Designing a minibinder against a Methylobacterium TIGR02301 family protein

The binder covers a largely helical surface of its target, a TIGR02301 family protein from an unclassified Methylobacterium. There, leucines, valines and aromatic rings lie among charged side chains, mostly glutamate and arginine.

Target sequence: MAGPEAGFAQQSRGGSSRPAPKPSEKEKEPPPAPEPPPAPYDRDLLRLSEVIGSLAFLRDLCTAPDAAEWPARMKALMEAEGVTPSRRDRLAGAYNRGYRGYSLTYRVCTPAANEAAARYVAEGERLSHALASRFGG

Starting binder, 63 residues: NKKLKRAAEKYLREAISRRPSETAERLLRRVEEVEDEDDEEEEELLRPAIAIAQFLAAVGFMR

Predicted structure:
């Protein structure tokens, strides 16, 4: 097949794609505006779950000795906090979001992956401090 | 609530044993101050305390 065949880029221009008409509906993404969290700590707890998920991926990617701790601690967290199926699903969703957020970007362990893990630990420590101060007085 | 308090204390002590941290130590003292009285403040403290303890225990293993 010689490089160009029917219309360069033609393709593309001519047979151009038409825009998809169904954009705008963010089905069930609740932006922060429409509904405050039911409990004061839910937003921070969901973010902490997401941080744990990112660490689970990054530490496993780098074969760190603590790699298994992150999913194990998330499971223990969900057992303690998941008093309803809805709450458990939201926690698991946040964890999965953190885990998958890096799986498309990092394919091998790099210094950047280790730096990202360190940033997530720092964020988790800040969240822990904020949670402890905000709810416990 | 007594069950939550004991779990929070257990998990925070585990996290501190792995790696002392100012956050975990302060939170443990706050959890120890929880009385037998039941109120919403106890639950709002004890449940996130368990979550924090799980995270900090993993950090303690990591470091």
């Amino acid at each position: 097949m010689a490089g160009p065949e029917a219309g360069f880029a033609q393709q593309s221009r001519g047979g151009s794609s038409r825009p998809a008409p169904k954009p705008s509906e963010k089905e069930k993404e609740p932006p922060p505006a429409p509904e405050p969290p039911p409990a004061p700590y839910d937003r921070d707890l969901l973010r902490l779950s997401e941080v744990i998920g990112s660490l689970a991926f990054l530490r496993d990617l780098c074969t760190a000795p603590d790699a298994a701790e992150w999913p194990a601690r998330m499971k223990a967290l969900m057992e303690a906090e998941g008093v309803t199926p809805s709450r458990r699903d939201r926690l698991a969703g946040a964890y999965n979001r953190g885990y998958r957020g890096y799986s498309l970007t990092y394919r091998v362990c790099t210094p950047a992956a280790n730096e990202a893990a360190a940033r997530y630990v720092a964020e988790g420590e800040r969240l822990s401090h904020a949670l402890a101060s905000r709810f416990g007085g | 609530n007594k069950k939550l308090k004991r779990a929070a204390e257990k998990y925070l002590r585990e996290a501190i044993s792995r790696r002392p941290s100012e956050t975990a130590e302060r939170l443990l003292r706050r959890v120890e101050e929880v009385e037998d009285e039941d109120d919403e403040e106890e639950e709002e403290l004890l449940r996130p305390a368990i979550a924090i303890a799980q995270f900090l225990a993993a950090v303690g293993f990591m470091r």

The binder's third helix supplies most of the starting interface, with further contacts from the first two helices and from loops. All structures and changes in binding described here come from computation, and none has been confirmed by measurement. Each round makes one or more swaps in the parent, meaning the best design so far. Target residues are always marked as such, and all others belong to the binder.

1. Is the R47Y + Q54A variant a stronger or weaker binder than the parent? Prediction: neither, about on par with it. On helix 3, R47 has a salt bridge to target E81 and a hydrogen bond to target Y41. Tyrosine trades these for contact with target L45, L77 and L91, while A54 gives up glutamine's hydrogen bond to target R73. New nonpolar contact may offset the polar losses. The starting design remains the parent.

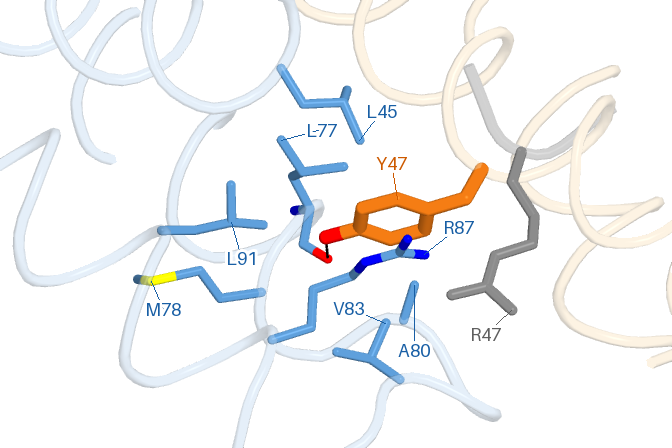
R47Y, with the old side chain gray, the new one orange, and target residues including L45, L77, V83 and L91 blue. Throughout, dashed lines are the polar contacts of just the one model drawn; a bond that most other predictions lack is treated as absent in the text.

2. With A57I + V59A, would the binder hold the target more firmly? Prediction: yes, more firmly. On helix 3, I57 rests against target R73, which alanine only grazed, while A59 loses valine's contact with target V121. A58 gains contact with target E69 and R73 as helix 1 loses its salt bridges to them. A closer fit around target R73 may outweigh the losses. Both swaps are carried forward.

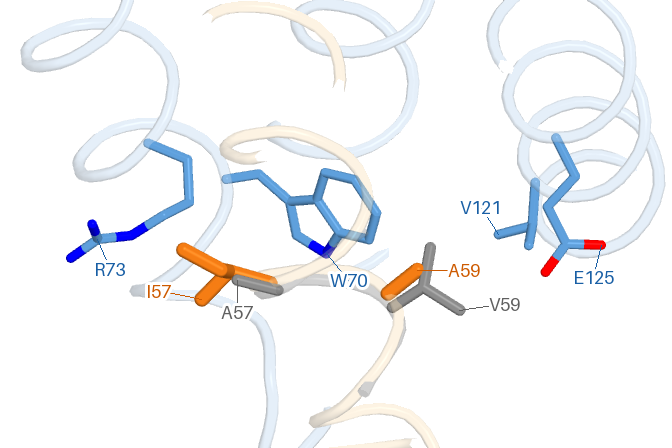
A57I + V59A beside target W70, R73, V121 and E125.

3. Tighter or looser binding after L56I + F61K? Prediction: looser. On helix 3, position 56 loses its faint touch on target S128. K61 keeps phenylalanine's contacts with target D66 and E69 and adds target P65, but R19 loses its salt bridge to target E125. This round alone cannot assign the cost to either swap, and neither is kept.

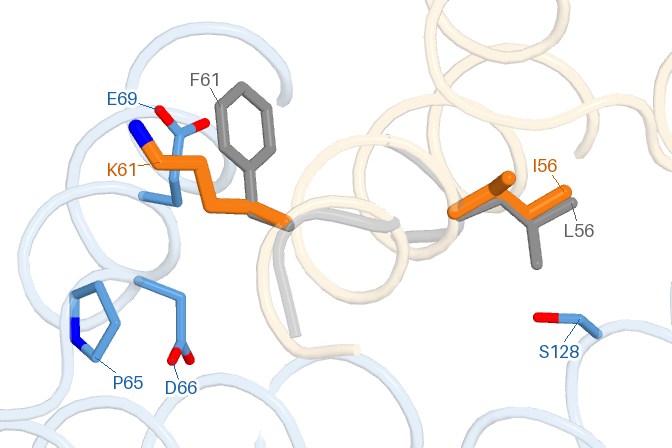
L56I + F61K with target P65, D66, E69 and S128.

4. Is the variant with F61K alone stronger or weaker than the parent? Prediction: neither, about level. Lysine lies against target D66 and E69, as the ring did, without forming a salt bridge to either acid. This points to L56I, alone or in combination, as the liability in round 3. The parent stays.

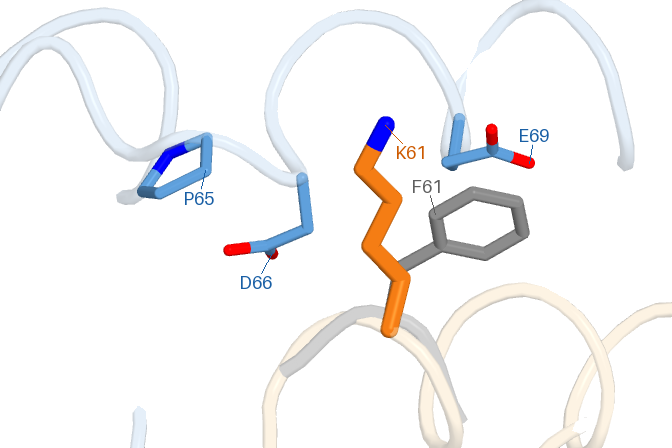
F61K next to target P65, D66 and E69.

5. Would F55I give the binder a firmer hold? Prediction: no, a far less firm one. From the middle of helix 3, F55 reaches target L48, W70, V121, G124 and E125. Isoleucine finds target I52 but loses target W70, V121 and E125. A short, branched side chain probably cannot fill this mostly nonpolar pocket as the broad ring does. F55 is retained.

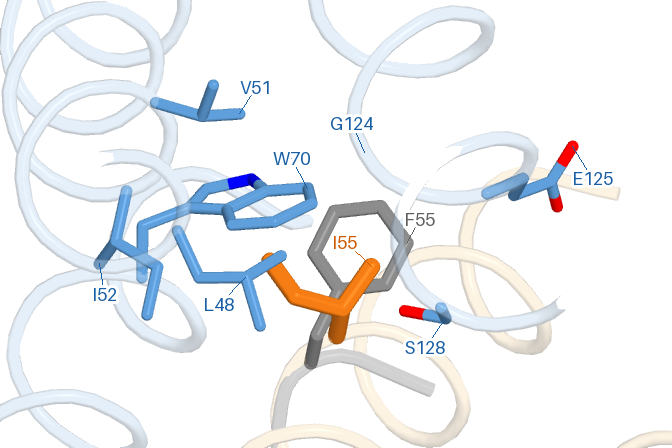
F55I among target L48, I52, W70, G124 and E125.

6. Is binding tighter or looser after L45Y + A58E? Prediction: much looser. Early in helix 3, Y45 makes fuller contact with target F135. Farther along, E58 forms a salt bridge with target R73 but brings its negative charge close to target D66 and E69. Repulsion and crowding where alanine used to fit are plausible causes, though Y45 may contribute. Both swaps are dropped.

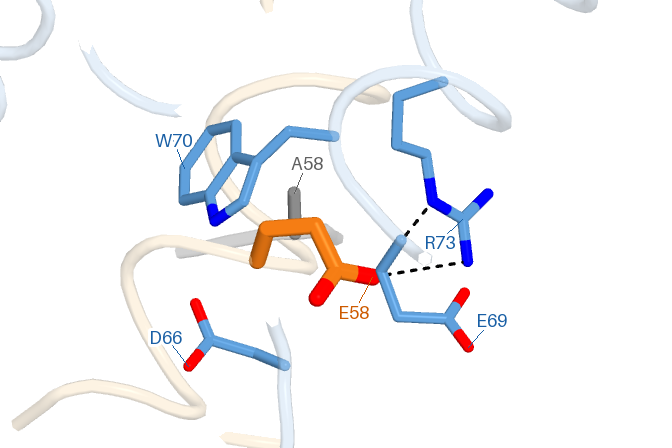
A58E with target D66, E69, W70 and R73.

7. Does T23L + F61P make a stronger or weaker binder? Prediction: neither, about the same as the parent. On helix 2, L23 keeps threonine's contact with target S128 and extends to target H129. P61 loses contact with target D66 and E69. Either the ring at 61 matters little or gains elsewhere cover its loss. The parent is unchanged.

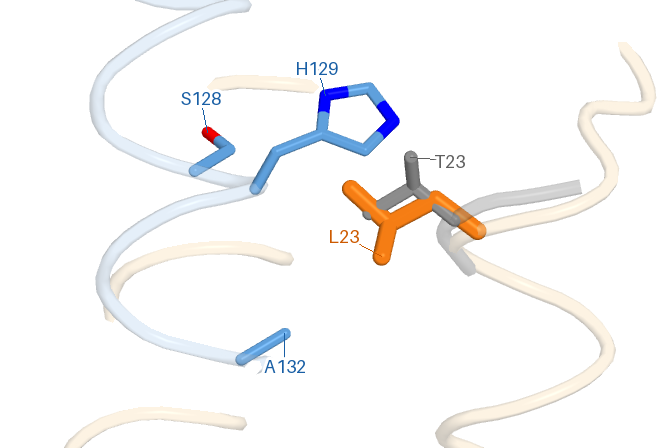
T23L beside target S128, H129 and A132.

8. Given A7K, would the binder hold on more firmly? Prediction: yes, more firmly. Neither alanine nor lysine at this helix 1 position makes lasting contact with the target, so the contacts do not explain the gain. A7K joins the parent.

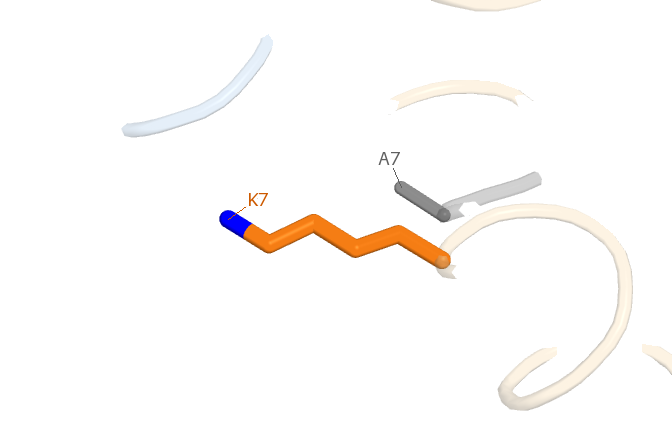
A7K, with no target residue near enough to be drawn.

9. Tighter or looser after R26D + R47H? Prediction: far looser. In the parent, R26 on helix 2 only skims target H129 and S133, while R47 hydrogen-bonds to the backbone of target A80 and lies along target E81 and V83. The variant cannot be placed reliably on the target, so its contacts are unknown and neither swap can be singled out. Both arginines stay.

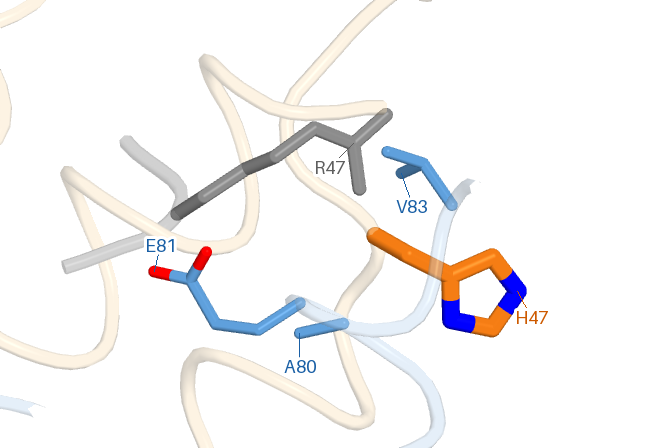
R47H, with the variant laid onto the earlier design's pose, near target A80, E81 and V83.

10. Is the Q54I + M62L variant stronger or weaker than the parent? Prediction: much weaker. I54 keeps glutamine's neighbours but cannot make its hydrogen bond to target R73. At the end of helix 3, L62 still meets target D66, W70 and V121 but lacks methionine's reach to target R59. The salt bridge from R19 to target E125 also disappears. Either swap could be responsible, and neither is kept.

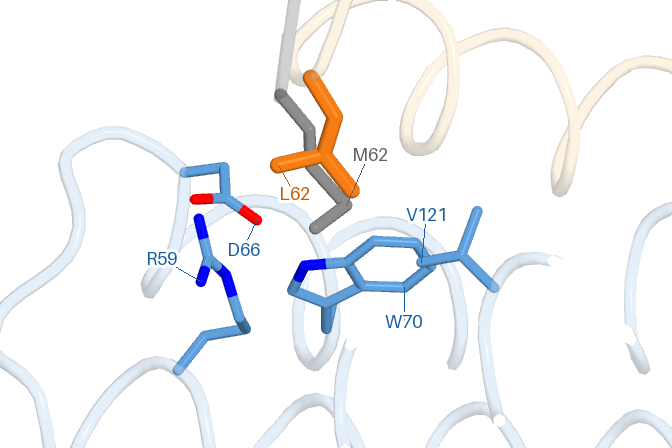
M62L among target R59, D66, W70 and V121.

11. Would the binder grip more firmly with A58K + M62D? Prediction: no, far less firmly. K58 gains target D66 but loses alanine's contact with target R73, and it forms no salt bridge. D62 gives up target R59, D66 and W70 and puts a negative charge near target E125. Replacing a long nonpolar side chain with a short acid probably hurts, as may the bulk at 58. The parent stands.

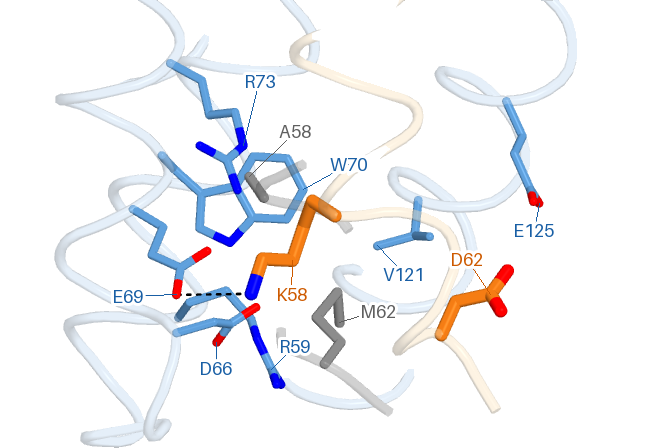
A58K + M62D with target R59, D66, E69, W70, V121 and E125.

12. Does E44I + A51Y tighten or loosen binding? Prediction: it loosens it. On helix 3, I44 leans on target F135, which glutamate hardly reached, and Y51 extends beyond target L77 to target L45 and L91. Meanwhile, R47 loses its hold on target A80 and V83. The added nonpolar contact may come at the price of a disturbed fit nearby. Both swaps are discarded.

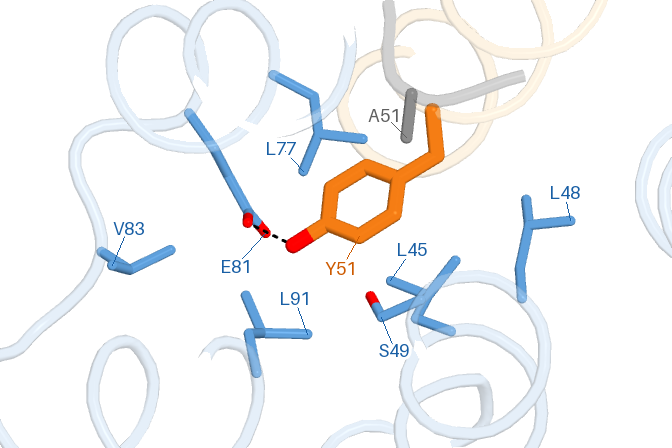
A51Y near target L45, L48, L77 and L91.

13. Is A51Y + Q54R a stronger or weaker binder than the parent? Prediction: neither, roughly its equal. This time Y51 hydrogen-bonds to target Y41 and E81. R54 forms a salt bridge with target E69 but leaves target A76 and L77, and R47 again loses its bond to the backbone of target A80. Gains and losses appear to balance, and the parent is kept.

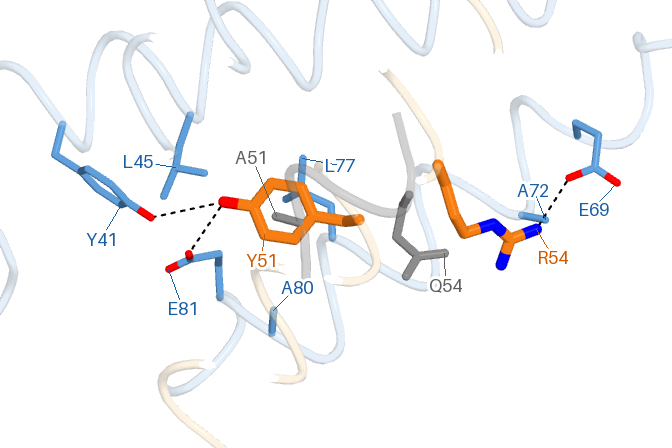
A51Y + Q54R with target Y41, E69, A72, L77 and E81.

14. With L45F, would the binder hold the target more firmly? Prediction: no, less firmly. Both side chains sit against target F135, so the ring finds no new partner, and R47 loses its hydrogen bond to the backbone of target A80. The different shape may shift this part of helix 3. The binder keeps L45.

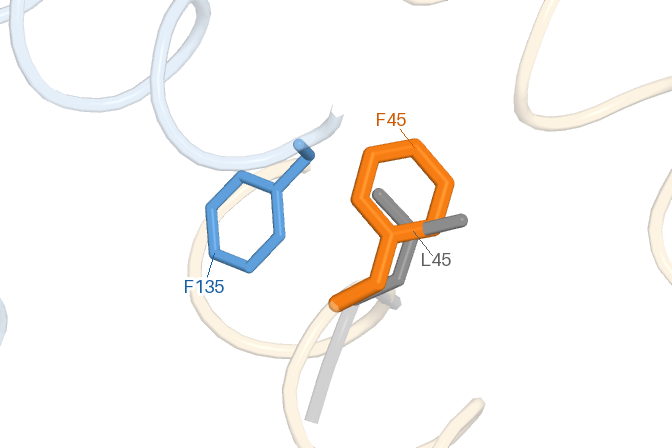
L45F beside target F135.

15. Tighter or looser binding after Q54Y? Prediction: looser. Tyrosine still touches target R73, A76 and L77, but the hydrogen bond to target R73 is gone. R47 also parts from target V83, and I50 from target A80. Round 1 loses the same bond with no net predicted cost, so the ring's bulk may matter too. Q54 stays.

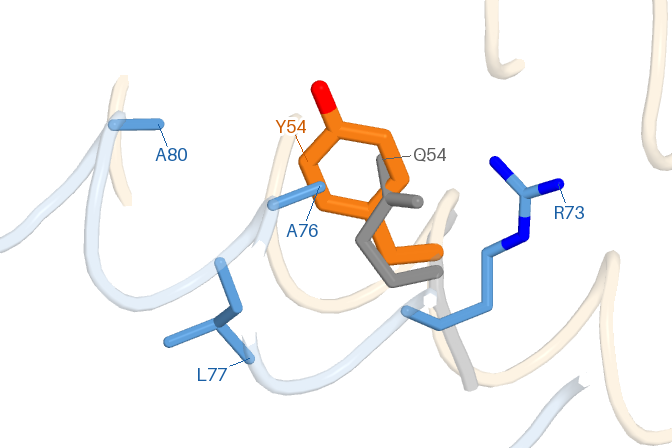
Q54Y with target R73, A76, L77 and A80.

16. Is the L27I + L45A variant stronger or weaker? Prediction: weaker than the parent. I27 on helix 2 still meets target A132, and A45 still meets target F135. However, R30 and P48 lose their contacts with target F135, even as V31 gains one and E44 bonds to target Y41. The fit around that ring may be poorer, though the contacts give no clear cause. Both leucines remain.

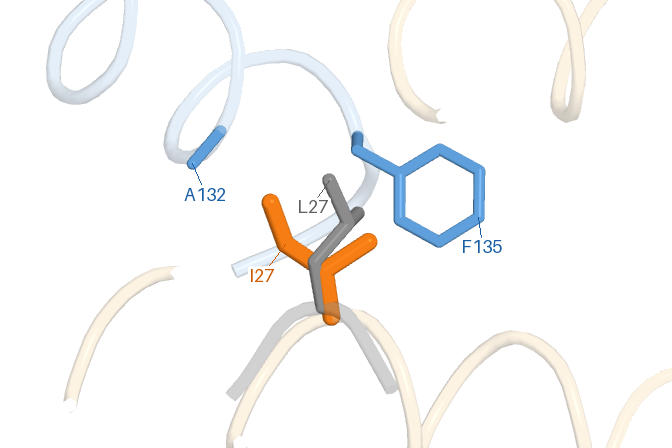
L27I next to target A132 and F135.

17. Would P48L + F61A give a firmer hold on the target? Prediction: yes, a firmer one. On helix 3, the binder's new L48 keeps proline's contacts with target Y41 and F135, adds target L131, and makes a backbone hydrogen bond to target E81. Leucine offers both a longer nonpolar side chain and the backbone NH that proline lacks. A61 loses target D66 but keeps target E69, which gains a salt bridge from R18. P48L looks the likelier source of the gain, but it is not tested alone. Both swaps enter the parent.

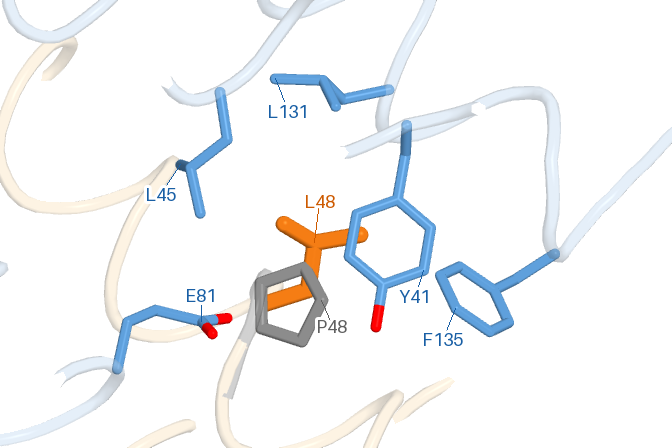
P48L among target Y41, L45, E81, L131 and F135.

18. Is binding tighter or looser with T23I + R47K? Prediction: looser. I23 adds target H129 to the existing contact with target S128. K47 preserves the positive charge, yet loses the hydrogen bond to the backbone of target A80 and only brushes target A80, E81 and V83. Arginine's reach and broad hydrogen-bonding tip may count for more than charge, although T23I could share the cost. Neither swap is kept.

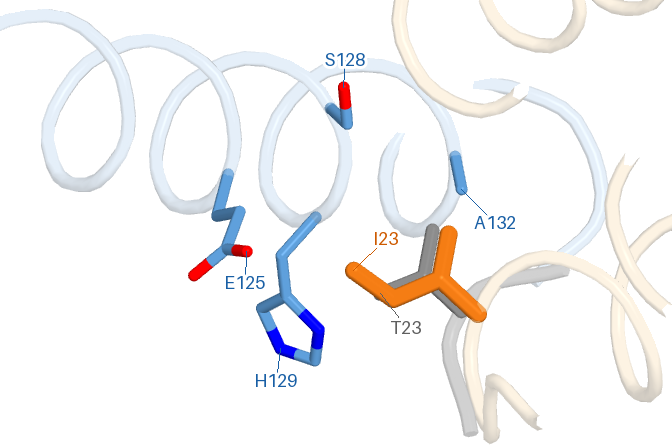
T23I near target E125, S128, H129 and A132.

19. Is the A59V variant a stronger or weaker binder than the parent? Prediction: neither, about on par. Restoring valine recovers contact with target V121, while A58 loses contact with target E69. This suggests that A57I drives the predicted gain in round 2, although the surrounding sequence has since changed. A59 stays.

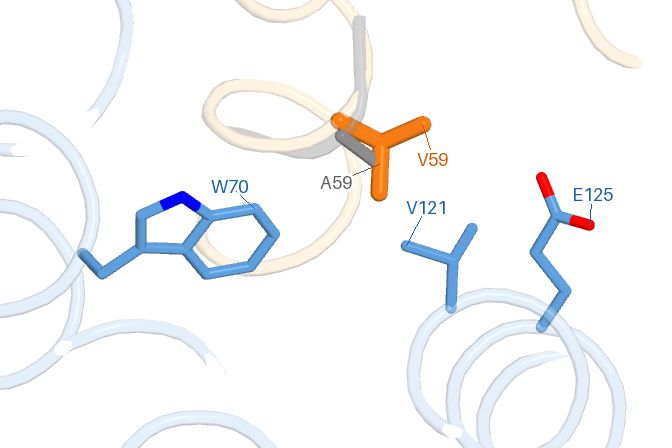
A59V beside target W70, V121 and E125.

The best design overall comes from round 17 and carries A7K + P48L + A57I + V59A + F61A. It is predicted to bind far better than the starting design, and its interface is modelled with confidence.

Final binder: NKKLKRKAEKYLREAISRRPSETAERLLRRVEEVEDEDDEEEEELLRLAIAIAQFLIAAGAMR

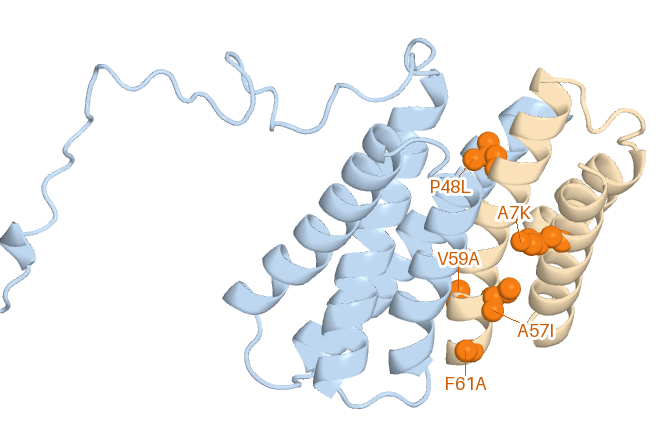
The whole final complex, with the target pale blue, the binder pale orange, and side chains that differ from the start as orange spheres.

What does this target want from a binder? The predictions favor a helix that lays well-fitted nonpolar side chains along its surface. The clearest case is the aromatic ring of F55, in the pocket lined by target L48, I52, W70 and V121. They also favor leucine at binder position 45, against target F135. Evidence from paired swaps supports leucine at 48 beside target Y41, L131 and F135, isoleucine at 57 against target R73, a small alanine at 58, and a long, flexible methionine at 62.

Among polar contacts, the predictions favor keeping arginine at 47, bonded to the backbone of target A80, and glutamine at 54, bonded to target R73, though some paired replacements break even. R18 and R19 add salt bridges to target E69 and E125. Positions 59 and 61 appear tolerant, and lysine at 7 is favored without an evident contact.

The predictions argue against isoleucine at 55, phenylalanine at 45 and tyrosine at 54. Less directly, they disfavor isoleucine at 56, either charge at 58, leucine or aspartate at 62, and histidine or lysine at 47. On this surface, an added contact or salt bridge does not by itself bring tighter predicted binding, so each new side chain is best judged together with what its neighbours lose.